Interviewer: The target is the biotinyl-binding domain of Dictyostelium discoideum acetyl-CoA carboxylase: FSQEYDPSILRTSSPGKLVRYLVDDGSLVVKGTPFAEIEVMKMYMPLLVPEKGIIKFVLTEGSVMAPGAIIANLE

The starting nanobody is: QLQLVESGGGLVQAGGSLRLSCTASGSTYSMGWFRQGPGKEREFVAYIRWDGSNAYYADSVKGRFTISRDNAKNTLYLQMNSLKSEDTAVYYCAAIADGPSPGNFVWGKGTRVTVSS

Modelled complex:
Amino acid sequence: FSQEYDPSILRTSSPGKLVRYLVDDGSLVVKGTPFAEIEVMKMYMPLLVPEKGIIKFVLTEGSVMAPGAIIANLE
Amino acid sequence: QLQLVESGGGLVQAGGSLRLSCTASGSTYSMGWFRQGPGKEREFVAYIRWDGSNAYYADSVKGRFTISRDNAKNTLYLQMNSLKSEDTAVYYCAAIADGPSPGNFVWGKGTRVTVSS
């Protein structure tokens, strides 16, 4: 069975590298806030928070990511 | 402390153009523009990396807005073309300080853009 989308779990859709977080761990973020910068095929792009919440980091900066990898959670 | 000062807002007719500027008091890593329309939450508009190599736009502004930066002047720009009434908002400059410390975005005070139909 496929899993349903959960906006409290912040995932990458693409393989790549987590370059850095753009917010502090444990901070309150609002919808649309760029929270992380990733590198995909030598291009950099921000990942945006889909909902308001308290961000909690899971993945360490510099980590290589498979598609679907969990980067952070919203609480 | 990093400080950001926006300018260039004003009243413009639909279909018109406007250029916003934001001057930073020090070095920045990444910079961007956000906006907050009447009765709406603040939303992302555009993002640019410190070296100017990568720019990313919200879908609602792609093809109409261009973000750029001049690192010699510590200045971020937003060229807004083909303006629509939906673009009416207070536009905020945002930046992350350059350096090893992670941090939240630092925000400017905003500049108002009103697009008349």

Designer: However plausible, the structures and binding effects here are predictions, not measurements.

Interviewer: Numbering each chain sequentially, what does the nanobody change A55→T/F105→W do?

Designer: The start has no reliable pose to supply contacts. The pair is predicted to boost binding and becomes the incumbent. W105 rests against target T33 and P34 and hydrogen-bonds to P34's backbone, while T55 makes no lasting contact. Tryptophan's broad ring and NH probably suit this loop, though neither mutation is isolated.

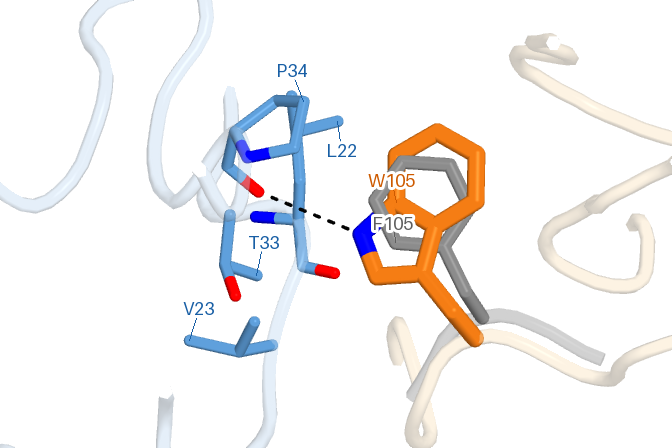
F105→W beside target T33 and P34, with the old side chain gray, the new orange and the target blue. Here and below, any dashes link polar atoms that lie close in one sampled model; the description keeps to bonds found in a majority of the models.

Interviewer: And Y29→M/N54→Y?

Designer: Y29 lies against target R20 and L22; N54 touches target Y44 and hydrogen-bonds to its backbone. Predicted binding is far weaker, so the incumbent stays. No credible pose remains to explain why.

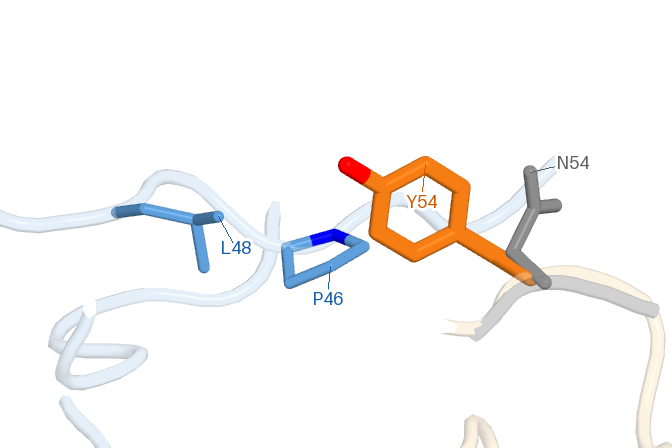
N54→Y near target P46 and L48, with the old binder overlaid on the new pose.

Interviewer: What about Y56→K/G103→L?

Designer: Y56 leans on target P46, and G103's backbone hydrogen-bonds to target D24. The predicted effect is strongly negative, and both are dropped. Placement becomes uncertain, so lost ring packing and a crowded loop are only guesses.

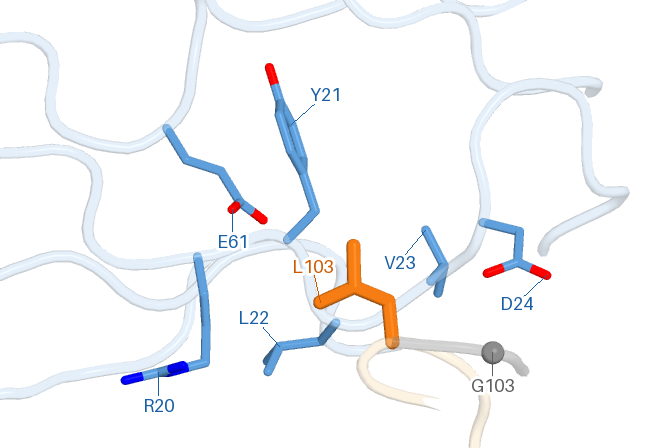
G103→L beside target R20 through D24.

Interviewer: How does N54→L/N104→Q fare?

Designer: N54 hydrogen-bonds to target Y44's backbone, and N104 to target S27. The modelled interaction gets weaker, leaving the incumbent in place. L54 touches target Y44 and M45, and Q104 still meets S27, but both hydrogen bonds disappear. Packing alone seems a poor substitute.

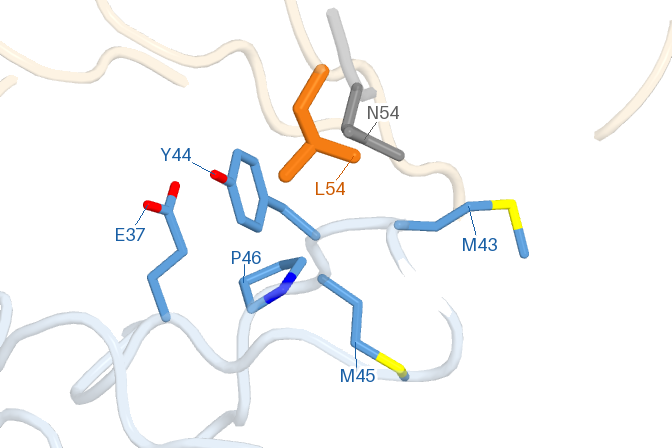
N54→L beside target Y44 and M45.

Interviewer: What happens with S53→G/N54→S?

Designer: S53 grazes target Y44, the residue N54 bonds to. Predicted binding is essentially unchanged, and neither is kept. G53 has no stable contact, while S54 preserves the packing and hydrogen bond, suggesting that one small polar residue can replace another.

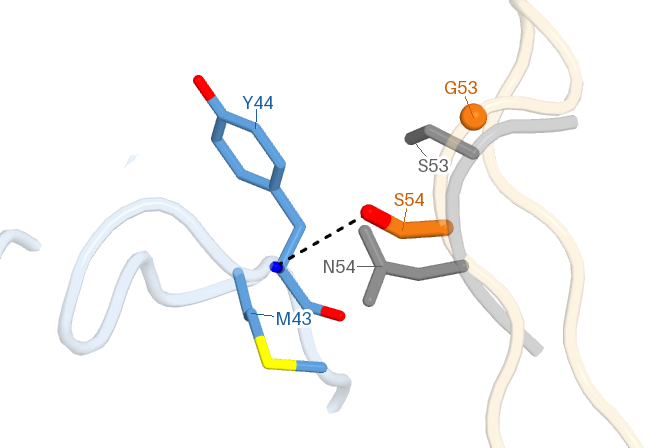
S53→G/N54→S beside target M43 and Y44.

Interviewer: And Y47→R/R49→L?

Designer: Y47 sits against target L22 and P46 and hydrogen-bonds to E37. R49 forms a salt bridge with target E37 and contacts Y44. The predicted effect is about neutral, so the incumbent stands. The binder adopts a different pose: R47 pairs with target E39 and hydrogen-bonds to Y44 and K42's backbone, while L49 touches Y44. These contacts may offset those lost.

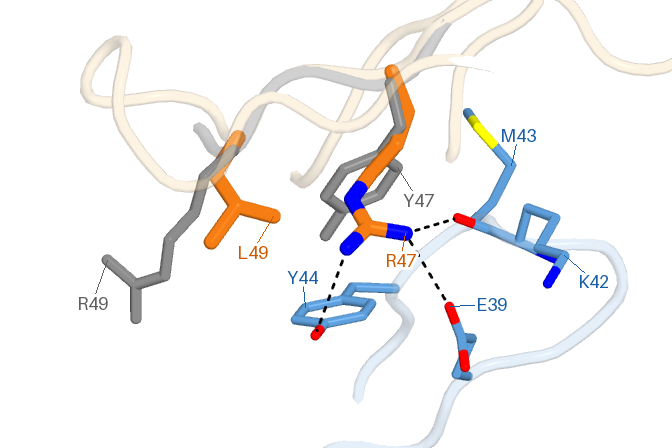
Y47→R/R49→L near target E39, K42 and Y44, with the old binder overlaid on the new pose.

Interviewer: What does P102→Q/G103→N do?

Designer: P102 nestles against target L22 and V23, and G103's backbone bonds to D24. This step is predicted to diminish binding and is discarded. In a shifted pose, Q102 only brushes target R20, while N103 hydrogen-bonds to it and takes over the packing. The shift may be the cost, since Y29 leaves target L22 and N54 loses its hydrogen bond.

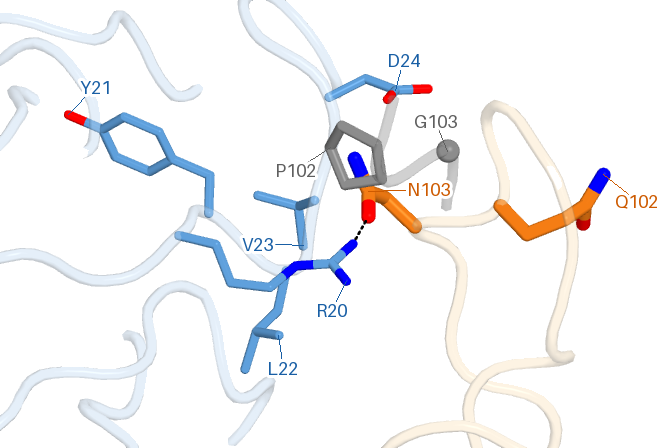
P102→Q/G103→N beside target R20, L22 and V23.

Interviewer: How about Y29→N/R49→Y?

Designer: Y29 covers target R20 and L22, and R49 pairs with target E37. The modelled interaction gets much weaker, and the incumbent remains. There is no dependable pose, though removing a ring and a salt bridge together is a plausible cause.

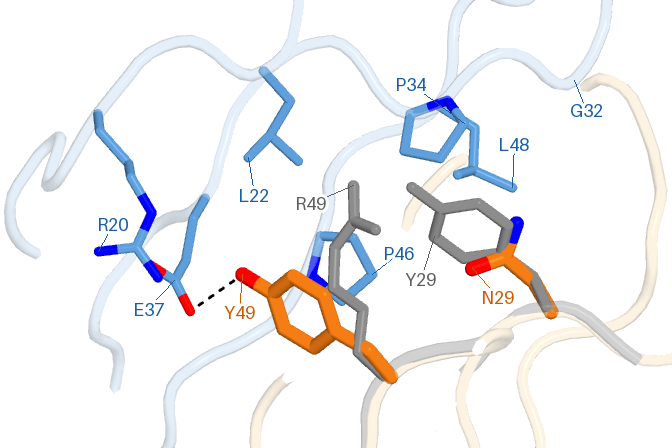
Y29→N/R49→Y near target R20, L22 and E37, with the old binder overlaid on the new pose.

Interviewer: And I96→V/G103→S?

Designer: I96 contacts target L22, and G103 has its backbone bond to target D24. Predicted binding is slightly stronger, making this the incumbent. Both contacts persist, and S103 adds hydrogen bonds to target R20 and V23's backbone. Nearby, S101 now bonds to target E61. These polar links may explain the small gain.

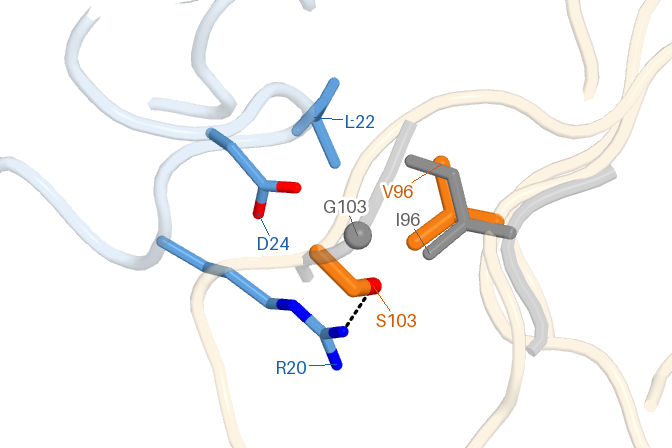
I96→V/G103→S beside target R20, L22 and D24.

Interviewer: What comes of N54→S/S101→R?

Designer: N54 bonds to target Y44's backbone; S101 touches target R20 and hydrogen-bonds to E61. The predicted effect is strongly positive, and both carry forward. R101 forms a salt bridge with E61, despite R20's positive charge nearby. S54 keeps only its packing, and S103 loses its bond to R20. Since N54→S was in a neutral pair earlier, the salt bridge is the likelier cause.

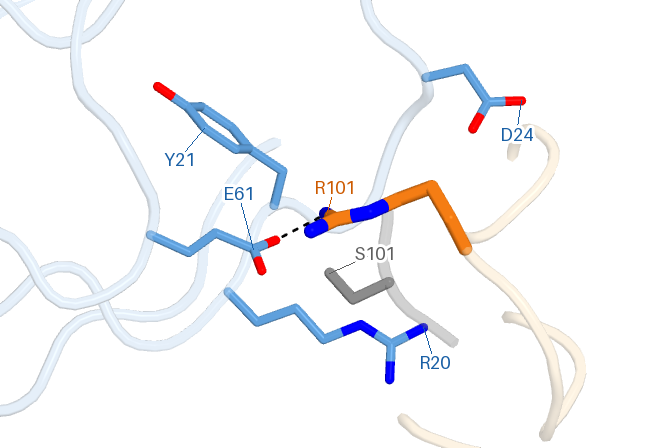
S101→R beside target R20 and E61.

Interviewer: What about Y29→Q/R101→V?

Designer: Y29 rests on target R20 and L22, and R101 pairs with target E61. Predicted binding is much weaker, so neither stays. Q29 merely skims R20, and V101 has no persistent contact. Losing both ring packing and charge pairing probably accounts for it.

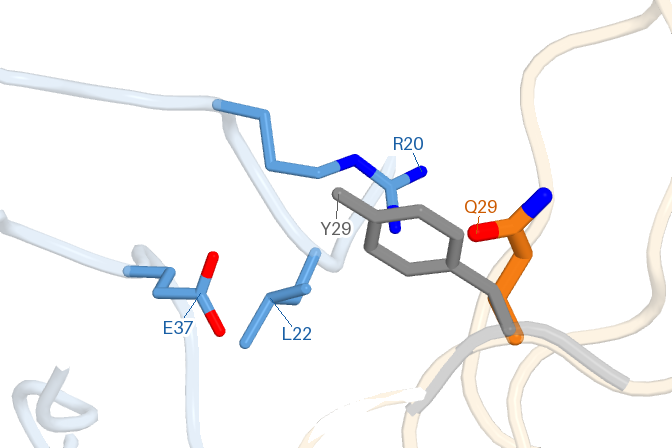
Y29→Q beside target R20, L22 and E37.

Interviewer: And Y47→M/R49→V?

Designer: Y47 spans target L22, P34 and P46 and hydrogen-bonds to E37, which is also R49's salt-bridge partner. The pair is predicted to diminish binding greatly and is dropped. M47 still reaches both prolines, but V49 hardly meets target E37 or Y44. Binder Y29 and S30 gain hydrogen bonds to E37, apparently without making up for the original links.

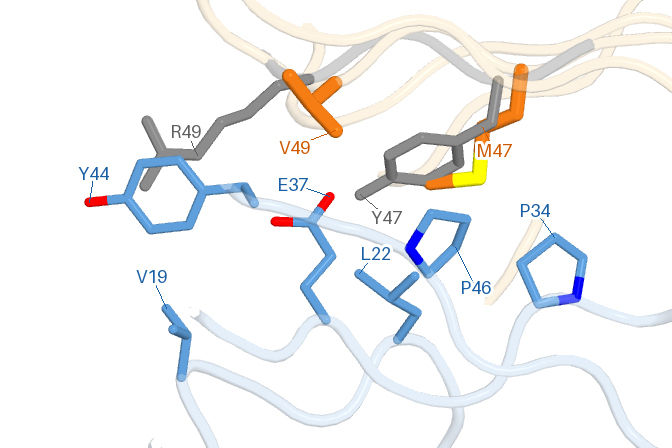
Y47→M/R49→V beside target P34, E37, Y44 and P46.

Interviewer: How does P102→G/S103→G turn out?

Designer: Both old residues lightly touch the target stretch from R20 to D24. The modelled interaction gets weaker, and the incumbent holds. The glycines also make only glancing contact, and R101 loses its salt bridge. A more flexible loop may position that arginine less well.

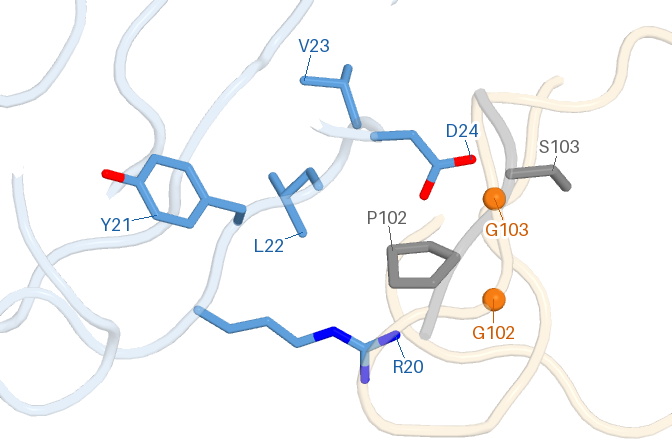
P102→G/S103→G beside target R20 through D24.

Interviewer: What does V96→Q/R101→N bring?

Designer: V96 grazes target R20 and L22, while R101 pairs with target E61. The predicted effect is strongly negative, so both are discarded. The pose shifts, with Q96 contacting L22 and bonding to its backbone, and N101 just reaching target D24. As with valine at 101, the missing charge is a likely contributor.

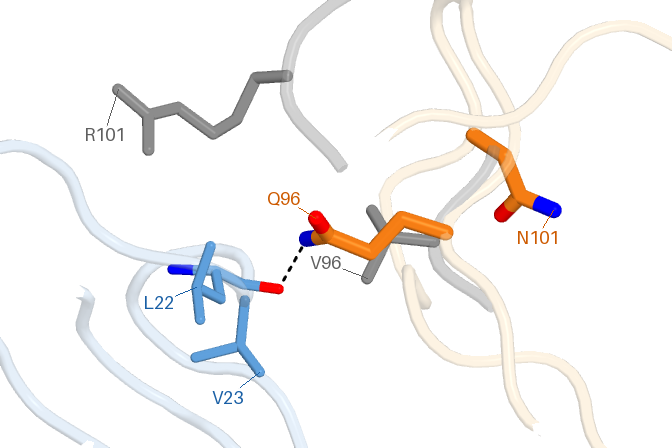
V96→Q/R101→N near target L22 and V23, with the old binder overlaid on the new pose.

Interviewer: And A97→D/N104→G?

Designer: A97 brushes target R20, and N104 hydrogen-bonds to target S27. Predicted binding is weaker, and the incumbent stays. D97 finds no steady partner, and G104 only skims target L22 and V23. R101's salt bridge and W105's contact with L22 also go, suggesting a wider disturbance of the binder loop.

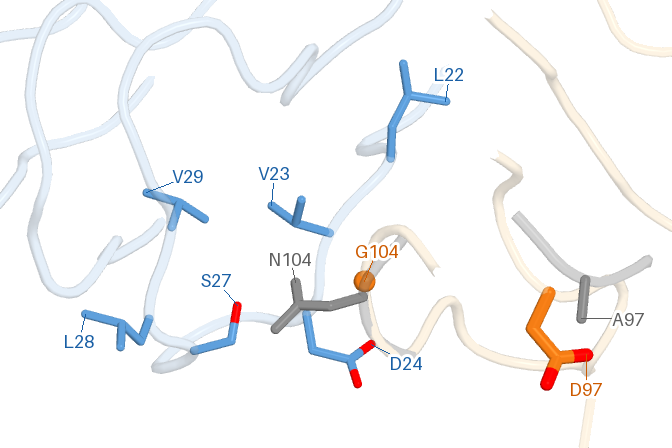
A97→D/N104→G beside target L22, V23 and S27.

Interviewer: What about S30→Y/N104→Q?

Designer: S30 lightly touches target L22 and E37, and N104 bonds to target S27. This step is predicted to diminish binding and is not kept. Y30 presses on target L22, E37 and P46 and hydrogen-bonds to E37, while Q104 only grazes D24. The pose shifts and Y47 loses its L22 contact and E37 bond, so the two tyrosines may compete. Losing the S27 bond could also matter.

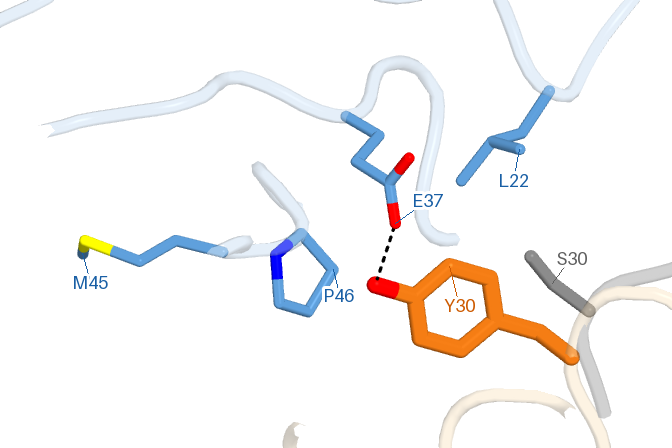
S30→Y beside target L22, E37 and P46.

Interviewer: Which design comes out best overall?

Designer: The incumbent, carrying N54→S/A55→T/I96→V/S101→R/G103→S/F105→W. Its predicted binding is far stronger than the start's, with moderate confidence in the interface. Its sequence is: QLQLVESGGGLVQAGGSLRLSCTASGSTYSMGWFRQGPGKEREFVAYIRWDGSSTYYADSVKGRFTISRDNAKNTLYLQMNSLKSEDTAVYYCAAVADGPRPSNWVWGKGTRVTVSS

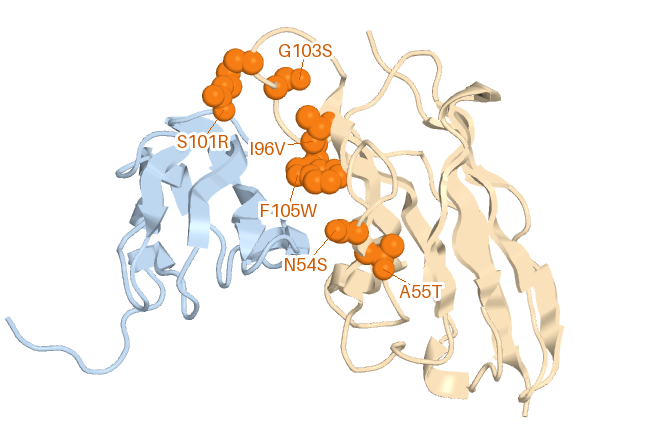
The whole final complex, with the target pale blue, the binder pale orange and side chains that differ from the start as orange spheres.

Interviewer: What does this target want from a binder?

Designer: The predictions favor aromatic rings over its nonpolar side chains: binder Y29, Y47 and W105 on target L22; binder F34, F44, Y47 and W105 around target P34; and binder Y56 on target M45 and P46. They also favor arginines facing its acids, with R49 meeting target E37 alongside Y47's hydroxyl, and R101 meeting target E61.

Elsewhere on the binder, they favor asparagine at 104 to bond with target S27, a small polar residue at 54, proline at 102, and serine or glycine at 103. Because mutations come in pairs, these preferences remain inferences. The predictions argue against bulky residues at 30, 54 or 103, extra glycines around 102 to 104, and giving up the contacting rings or salt bridges without replacements.